# Side-chain swaps in a minibinder for an HTH hxlR-type protein

The target is a bacterial HTH hxlR-type domain-containing protein.

Target sequence: MEKKSLPKCPIEATLRMTGCKWKILIIRDLLTGTKRFGELKKSVSGITQKVLTSKLRELEEDGLIERKVYPQIPPKVEYTLTDVGYSLRPVIDCLKEWGRDYKKYTKLLERMKG

Starting binder: SEDERDRPVKQLAYEVLLALLDLAKSEKARERVSRGVDLVRSGKATPEEAVEILKEALRIVKEDQAQ

Backbone model:
């Protein structure tokens, strides 16, 4: 007889938050303004180009960021939080205060399943 | 609609609460954080309530880790 599985997240957006460590860090950095891919790659320590590409796509699909392509040569691509993305600021601020006081900010984020 | 804005906030708060539950070491801290998880999981908390639940859980685990 199998044990009962752990409770699932009741919020239907669970799949949207898969890999939420990286998504949180990207959102944190976009709270300060519009960024290009390279800027995010540099500021989100340890993220690979492949993962960053995947998470930005997911964030756009989730409605949390906008991707803007400027018609110039070569094309300029920028990422900006949507209004919904900015609504996450209170949660991000809590995590920043935790990290400032505890120095284990990334440990908390790494334990977030996703 | 406002429901669409509310869901991401509550989802993120819930995920952080689950991570905090995993970090809590004492049984007392785990019990208190688990109650916060249940409240947000119920779906009845407003986004503001979910953030307040999260703030309390962070305080609880911070104190637990300092002990």
């Amino acid at each position: 007889m199998e044990k009962k599985s752990l409770p699932k997240c009741p919020i239907e957006a669970t799949l949207r938050m898969t890999g939420c460590k990286w998504k949180i860090l990207i959102i944190r950095d976009l709270l300060t303004g519009t960024k290009r891919f390279g800027e995010l790659k540099k500021s989100v320590s340890g993220i690979t180009q492949k993962v960053l590409t995947s998470k930005l796509r997911e964030l756009e699909e989730d409605g949390l960021i906008e991707r803007k392509v400027y018609p110039q040569i070569p094309p300029k691509v920028e990422y900006t939080l949507t209004d919904v993305g900015y609504s996450l600021r209170p949660v991000i601020d809590c995590l920043k205060e935790w990290g400032r006081d505890y120095k284990k900010y990334t440990k908390l984020l790494e334990r977030m399943k996703g | 609609s406002e429901d669409e804005r509310d869901r991401p906030v509550k989802q993120l708060a819930y995920e952080v609460l689950l991570a905090l539950l995993d970090l809590a070491k004492s049984e007392k801290a785990r019990e208190r954080v688990s109650r916060g998880v249940d409240l947000v999981r119920s779906g009845k908390a407003t986004p503001e309530e979910a953030v307040e639940i999260l703030k309390e859980a962070l305080r609880i685990v911070k104190e637990d880790q300092a002990q």

Every structure and binding effect described here is a computational prediction, not a measurement.

## 1. Binder positions 8 and 16

The first design swaps proline 8 to alanine and valine 16 to isoleucine, both in helix 1. Pro8 rests against the target's Val84, and Val16 against its Leu95 and Met112.

The modelled interface improves greatly, making this the running best. Ile16 keeps both partners, Ala8 grazes the target's Thr14, Val84, Ser87 and Leu88, and binder Gln11 reaches target Leu15. Alanine may steady the helix and isoleucine may fill more hydrophobic space, but their contributions cannot be separated.

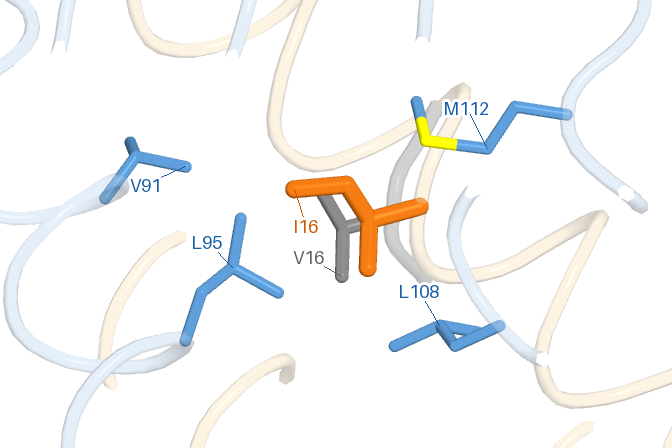
Valine 16 (old side chain, gray) to isoleucine (new, orange), with target Val91, Leu95, Leu108 and Met112 in blue. The close-ups each come from a single predicted structure, whose polar contacts are dashed; some don't hold up in repeat predictions, and the text doesn't count them.

## 2. Binder position 23

Leucine 23, lying against the target's Trp98, Lys107, Leu108 and Arg111, goes to methionine.

Predicted affinity increases, and the swap joins the running best. Met23 keeps all those partners except Lys107, and binder Asp22 gains a backbone hydrogen bond to target Arg111. A flexible, unbranched chain probably settles more easily among these large residues.

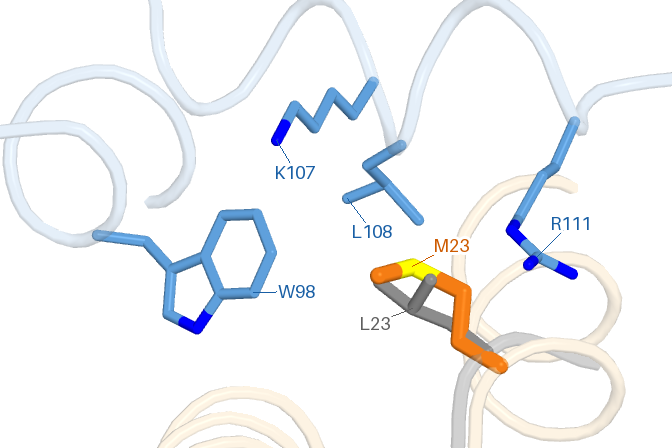
Leucine 23 to methionine, with target Trp98, Lys107, Leu108 and Arg111.

## 3. Binder positions 47 and 58

In helix 3, proline 47 goes to glycine and leucine 58 to methionine. Pro47 has no lasting target contact; Leu58 meets the target's Cys94 and Trp98, with a backbone hydrogen bond to the latter.

Predicted affinity is essentially unchanged, so the running best stands. Met58 adds target Leu95 but loses the hydrogen bond. The binder shifts, bringing its Leu20 and Val61 onto target Trp98 while breaking the salt bridge from its Arg7 to target Glu12. Gains and losses may cancel.

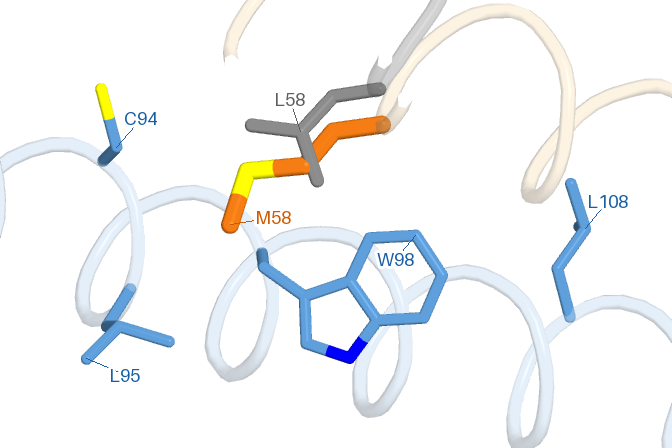
Leucine 58 to methionine, with target Cys94, Leu95, Trp98 and Leu108.

## 4. Binder positions 11 and 23

Glutamine 11 goes to alanine, and methionine 23 to leucine. Gln11 lies along the target's Ala13, Thr14 and Leu15, hydrogen bonding to the backbone of the last two. Met23 touches target Trp98, Leu108 and Arg111.

The pair is computed to be unfavorable. Ala11 touches only target Ile11, and Leu23 misses target Leu108. Undoing design 2 probably explains some of the loss, and alanine's inability to replace glutamine's hydrogen bonds may add to it.

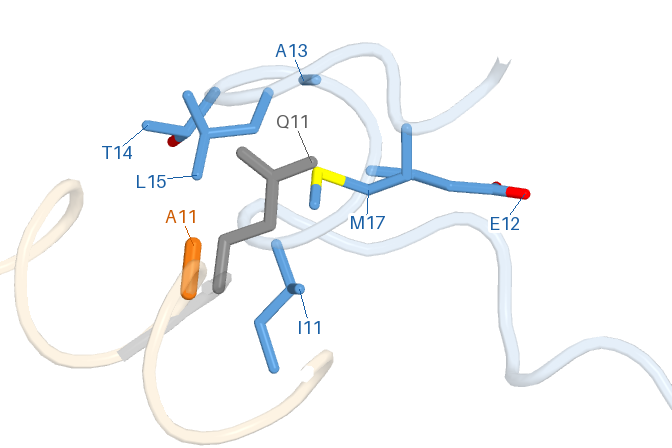
Glutamine 11 to alanine, with target Ile11, Ala13, Thr14 and Leu15.

## 5. Binder position 62

Lysine 62, which leans on the target's Trp98, is swapped to proline.

The modelled interface deteriorates. Pro62 still touches Trp98 and adds target Lys104, yet distant binder residues Ala8 and Gln11 lose contacts around target Thr14. Proline lacks a backbone NH and may distort helix 3.

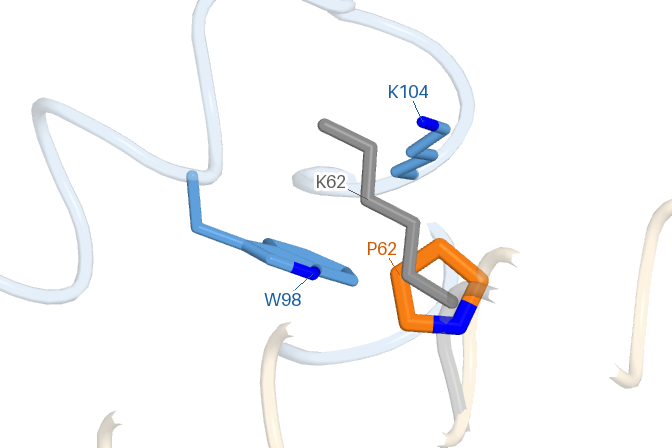
Lysine 62 to proline, with target Trp98 and Lys104.

## 6. Binder position 8

This design changes alanine 8 to lysine. In the running best, Ala8 sits against the target's Thr14.

Predicted affinity decreases sharply. Lys8 reaches to target Leu64 and Val84, while binder Arg7 and Gln11 lose contacts with target Glu12 and Ala13, respectively. A long, charged chain seems to pry helix 1 away from this target loop.

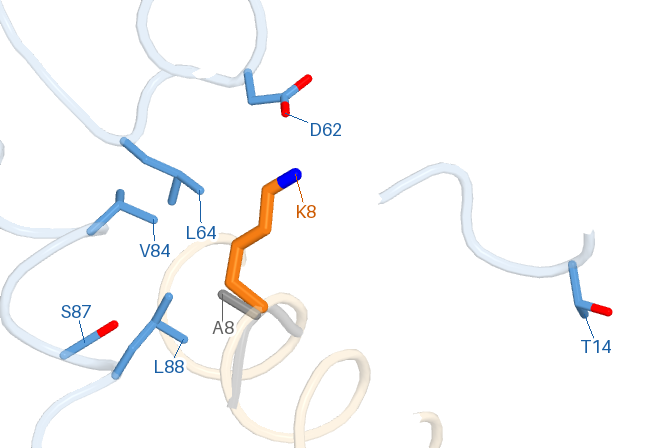
Alanine 8 to lysine, with target Thr14, Leu64 and Val84.

## 7. Binder position 58

Leucine 58, nestled against the target's Cys94 and Trp98, becomes lysine.

The swap is computed to be highly unfavorable, and no reliable binding arrangement emerges. Since methionine is tolerated here in design 3, the likely problem is a charge on a hydrophobic patch.

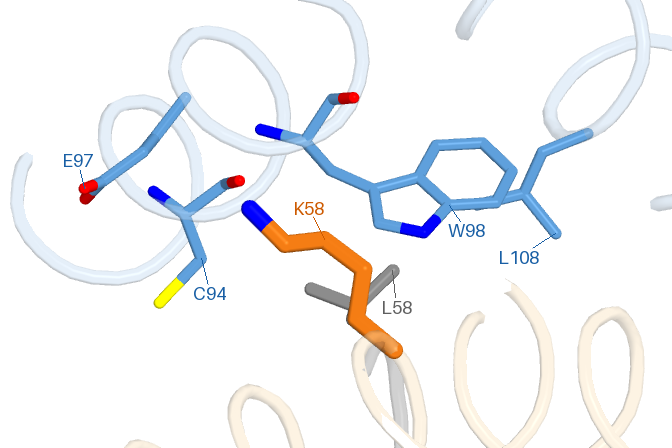
Leucine 58 to lysine, laid onto the earlier pose, with target Cys94, Glu97 and Trp98.

## 8. Binder positions 12 and 43

Leucine 12 goes to glutamate and glycine 43 to aspartate. Leu12 fits among the target's Ile24, Leu88 and Val91; Gly43, in a loop, just brushes target Pro10.

The modelled interface deteriorates badly. The binder moves, Glu12 keeps only target Leu88, and Asp43 finds no stable partner. Burying a carboxylate among hydrocarbon side chains is the likelier cause, though replacing a loop glycine could also matter.

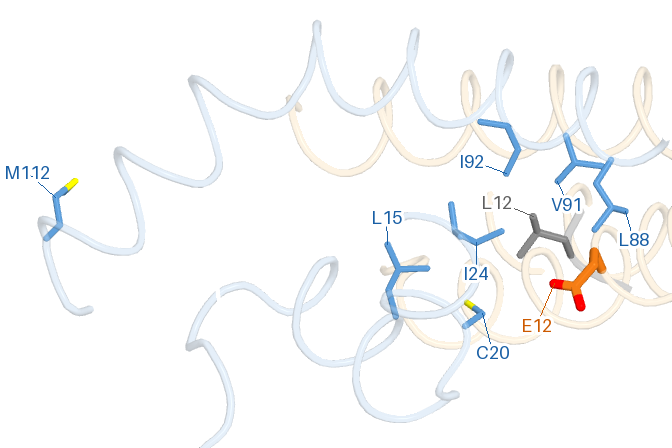
Leucine 12 to glutamate, with target Ile24, Leu88 and Val91.

## 9. Binder positions 43 and 62

Here glycine 43 becomes methionine and lysine 62 becomes leucine. Gly43 skims the target's Pro10, and Lys62 lies on its Trp98.

Together they decrease predicted affinity. Met43 makes no persistent contact, Leu62 trades Trp98 for target Lys104, and binder Gln11 loses its hold on target Leu15. Lysine's long chain may suit the tryptophan ring better, but either swap could be responsible.

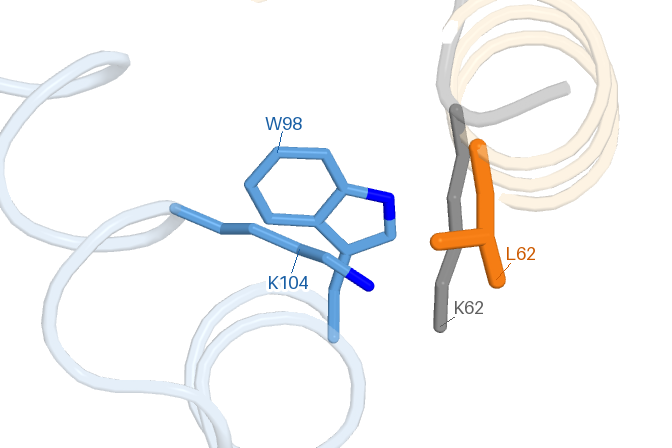
Lysine 62 to leucine, with target Trp98 and Lys104.

## 10. Binder positions 5 and 16

Arginine 5 goes to leucine and isoleucine 16 to phenylalanine. Arg5 spans the target's Asp83, Val84 and Ser87; Ile16 touches its Leu95 and Met112.

Predicted affinity decreases steeply, and the binder cannot be placed with confidence. A ring may overfill a site that accepts valine and isoleucine, while leucine gives up a positive charge near target Asp83. Neither effect is isolated.

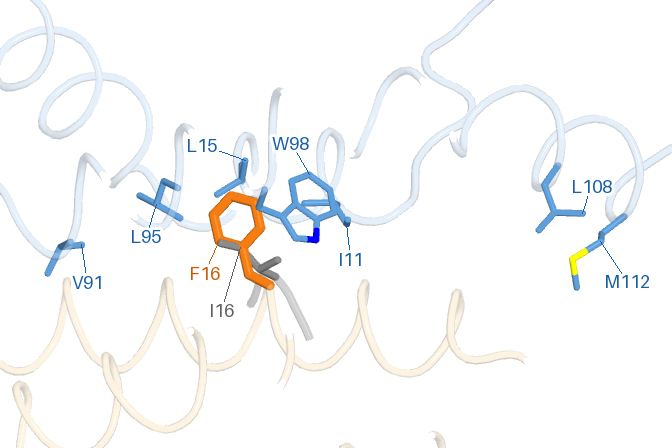
Isoleucine 16 to phenylalanine, with target Val91, Leu95, Leu108 and Met112.

## 11. Binder position 20

Leucine 20, in contact with the target's Leu108, is swapped to phenylalanine.

This is computed to be strongly unfavorable. Phe20 keeps Leu108 and adds target Trp98, but the binder shifts, and its Arg7 and Ala8 leave target Glu12 and Thr14. The ring may act as a wedge, although design 3 loses those same contacts without penalty, so they cannot be the whole explanation.

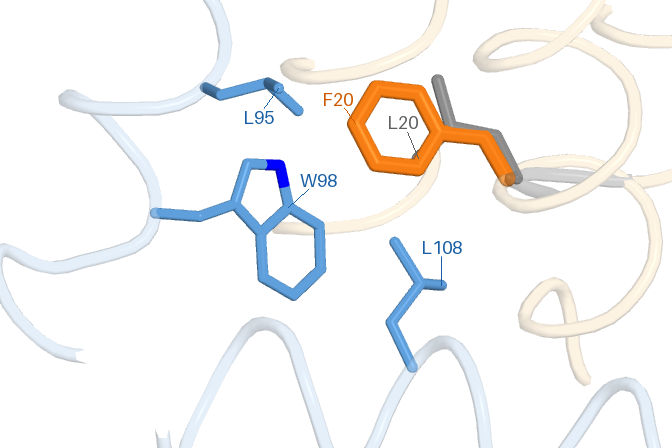
Leucine 20 to phenylalanine, the old binder laid onto the new pose, with target Leu95, Trp98 and Leu108.

## 12. Binder position 12

Leucine 12 goes to alanine where it meets the target's Ile24, Leu88 and Val91.

The modelled interface deteriorates. Ala12 reaches only Val91, and the binder slips out of position. Alanine probably leaves the pocket underfilled; alongside design 8, this suggests a need for both bulk and hydrophobicity.

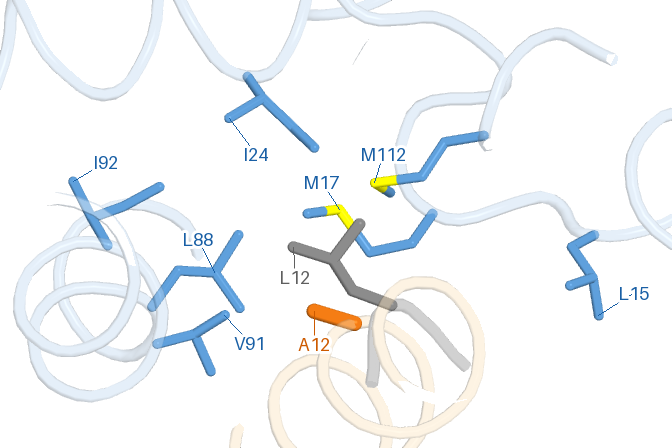
Leucine 12 to alanine, with target Ile24, Leu88 and Val91.

## 13. Binder positions 5 and 8

This design swaps arginine 5 to methionine and alanine 8 to arginine. Arg5 covers the target's Asp83, Val84 and Ser87, and Ala8 touches its Thr14.

A large decrease in predicted affinity follows. Met5 keeps all three partners. Arg8 touches target Val84 and hydrogen bonds to the backbone of target Asp62, but the binder shifts and loses contacts with target Glu12 and Ala13. The resemblance to design 6 points toward position 8, without clearing Met5.

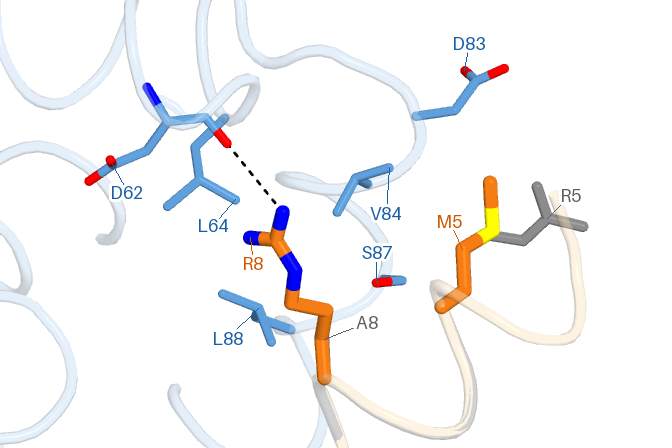
Arginine 5 to methionine and alanine 8 to arginine, the old binder laid onto the new pose, with target Asp62, Asp83, Val84 and Ser87.

## 14. Binder positions 14 and 19

The swaps are tyrosine 14 to arginine and alanine 19 to arginine. Tyr14 rests on the target's Ile11, and Ala19 on its Arg111 and Met112.

The combination is computed to be very unfavorable, leaving no trustworthy model of the complex. Arg19 could crowd and repel target Arg111, while Arg14 gives up an aromatic contact. Either might suffice.

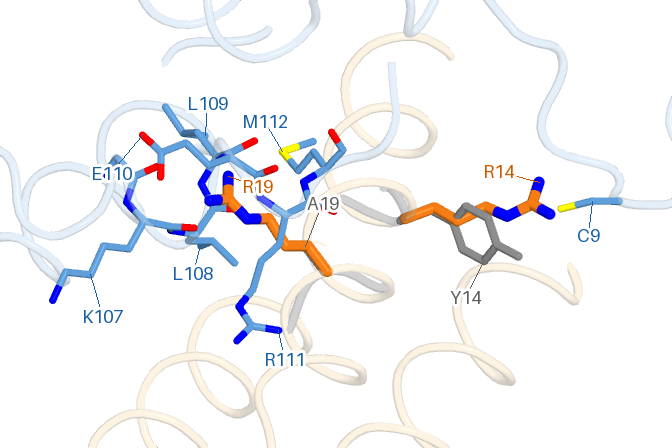
Tyrosine 14 and alanine 19 to arginine, laid onto the earlier pose, with target Lys107, Leu108, Arg111 and Met112.

## 15. Binder position 54

Leucine 54, set against the target's Cys94, becomes phenylalanine.

Predicted affinity decreases drastically, and the binder's placement becomes uncertain. With no new contacts to inspect, a plausible reading is that the rigid ring does not fit between helix 3 and the target.

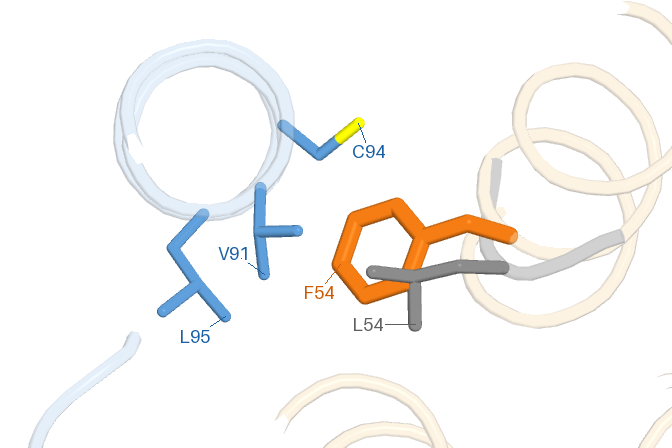
Leucine 54 to phenylalanine, laid onto the earlier pose, with target Val91, Cys94 and Leu95.

## 16. Binder position 9

Valine 9, which touches the target's Ser87, goes to tyrosine.

The modelled interface deteriorates severely, with no dependable docking arrangement. Tyrosine is probably too large for such a close approach to the target helix.

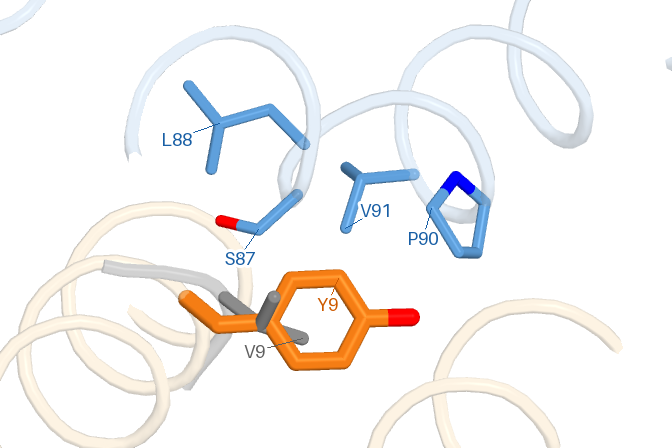
Valine 9 to tyrosine, laid onto the earlier pose, with target Ser87, Leu88, Pro90 and Val91.

## What this target wants

The overall best is design 2, carrying Ala8, Ile16 and Met23. Its interface is confidently modelled, and its predicted affinity is far above that of the start.

Final binder: SEDERDRAVKQLAYEILLALLDMAKSEKARERVSRGVDLVRSGKATPEEAVEILKEALRIVKEDQAQ

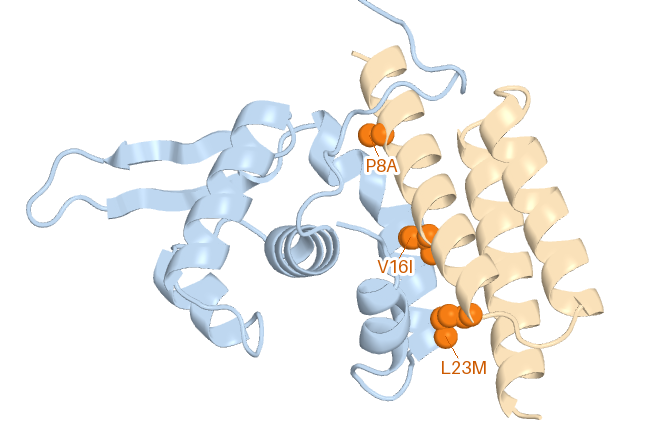
The final complex, with the target pale blue, the binder pale orange and the changed side chains as orange spheres.

The predictions favor nonaromatic, hydrophobic binder side chains at the core. On helix 1, these are Leu12 against target Ile24, Leu88 and Val91, Ile16 against target Leu95 and Met112, and Leu20 and Met23 near target Leu108. On helix 3, Leu54 and Leu58 cover the target's Cys94 and Trp98 region, with methionine apparently acceptable at 58.

They also favor small binder residues at 8, 9 and, less certainly, 19. At the rim, they support keeping binder Gln11 for its hydrogen bonds to the target backbone and Lys62 on target Trp98, though neither role is cleanly isolated.

The predictions argue against aromatic rings at binder positions 9, 20, 54 and probably 16; charges at 8, 58 and probably 12; shrinking Leu12; and proline at 62. An added contact does not make up for a side chain that fits poorly.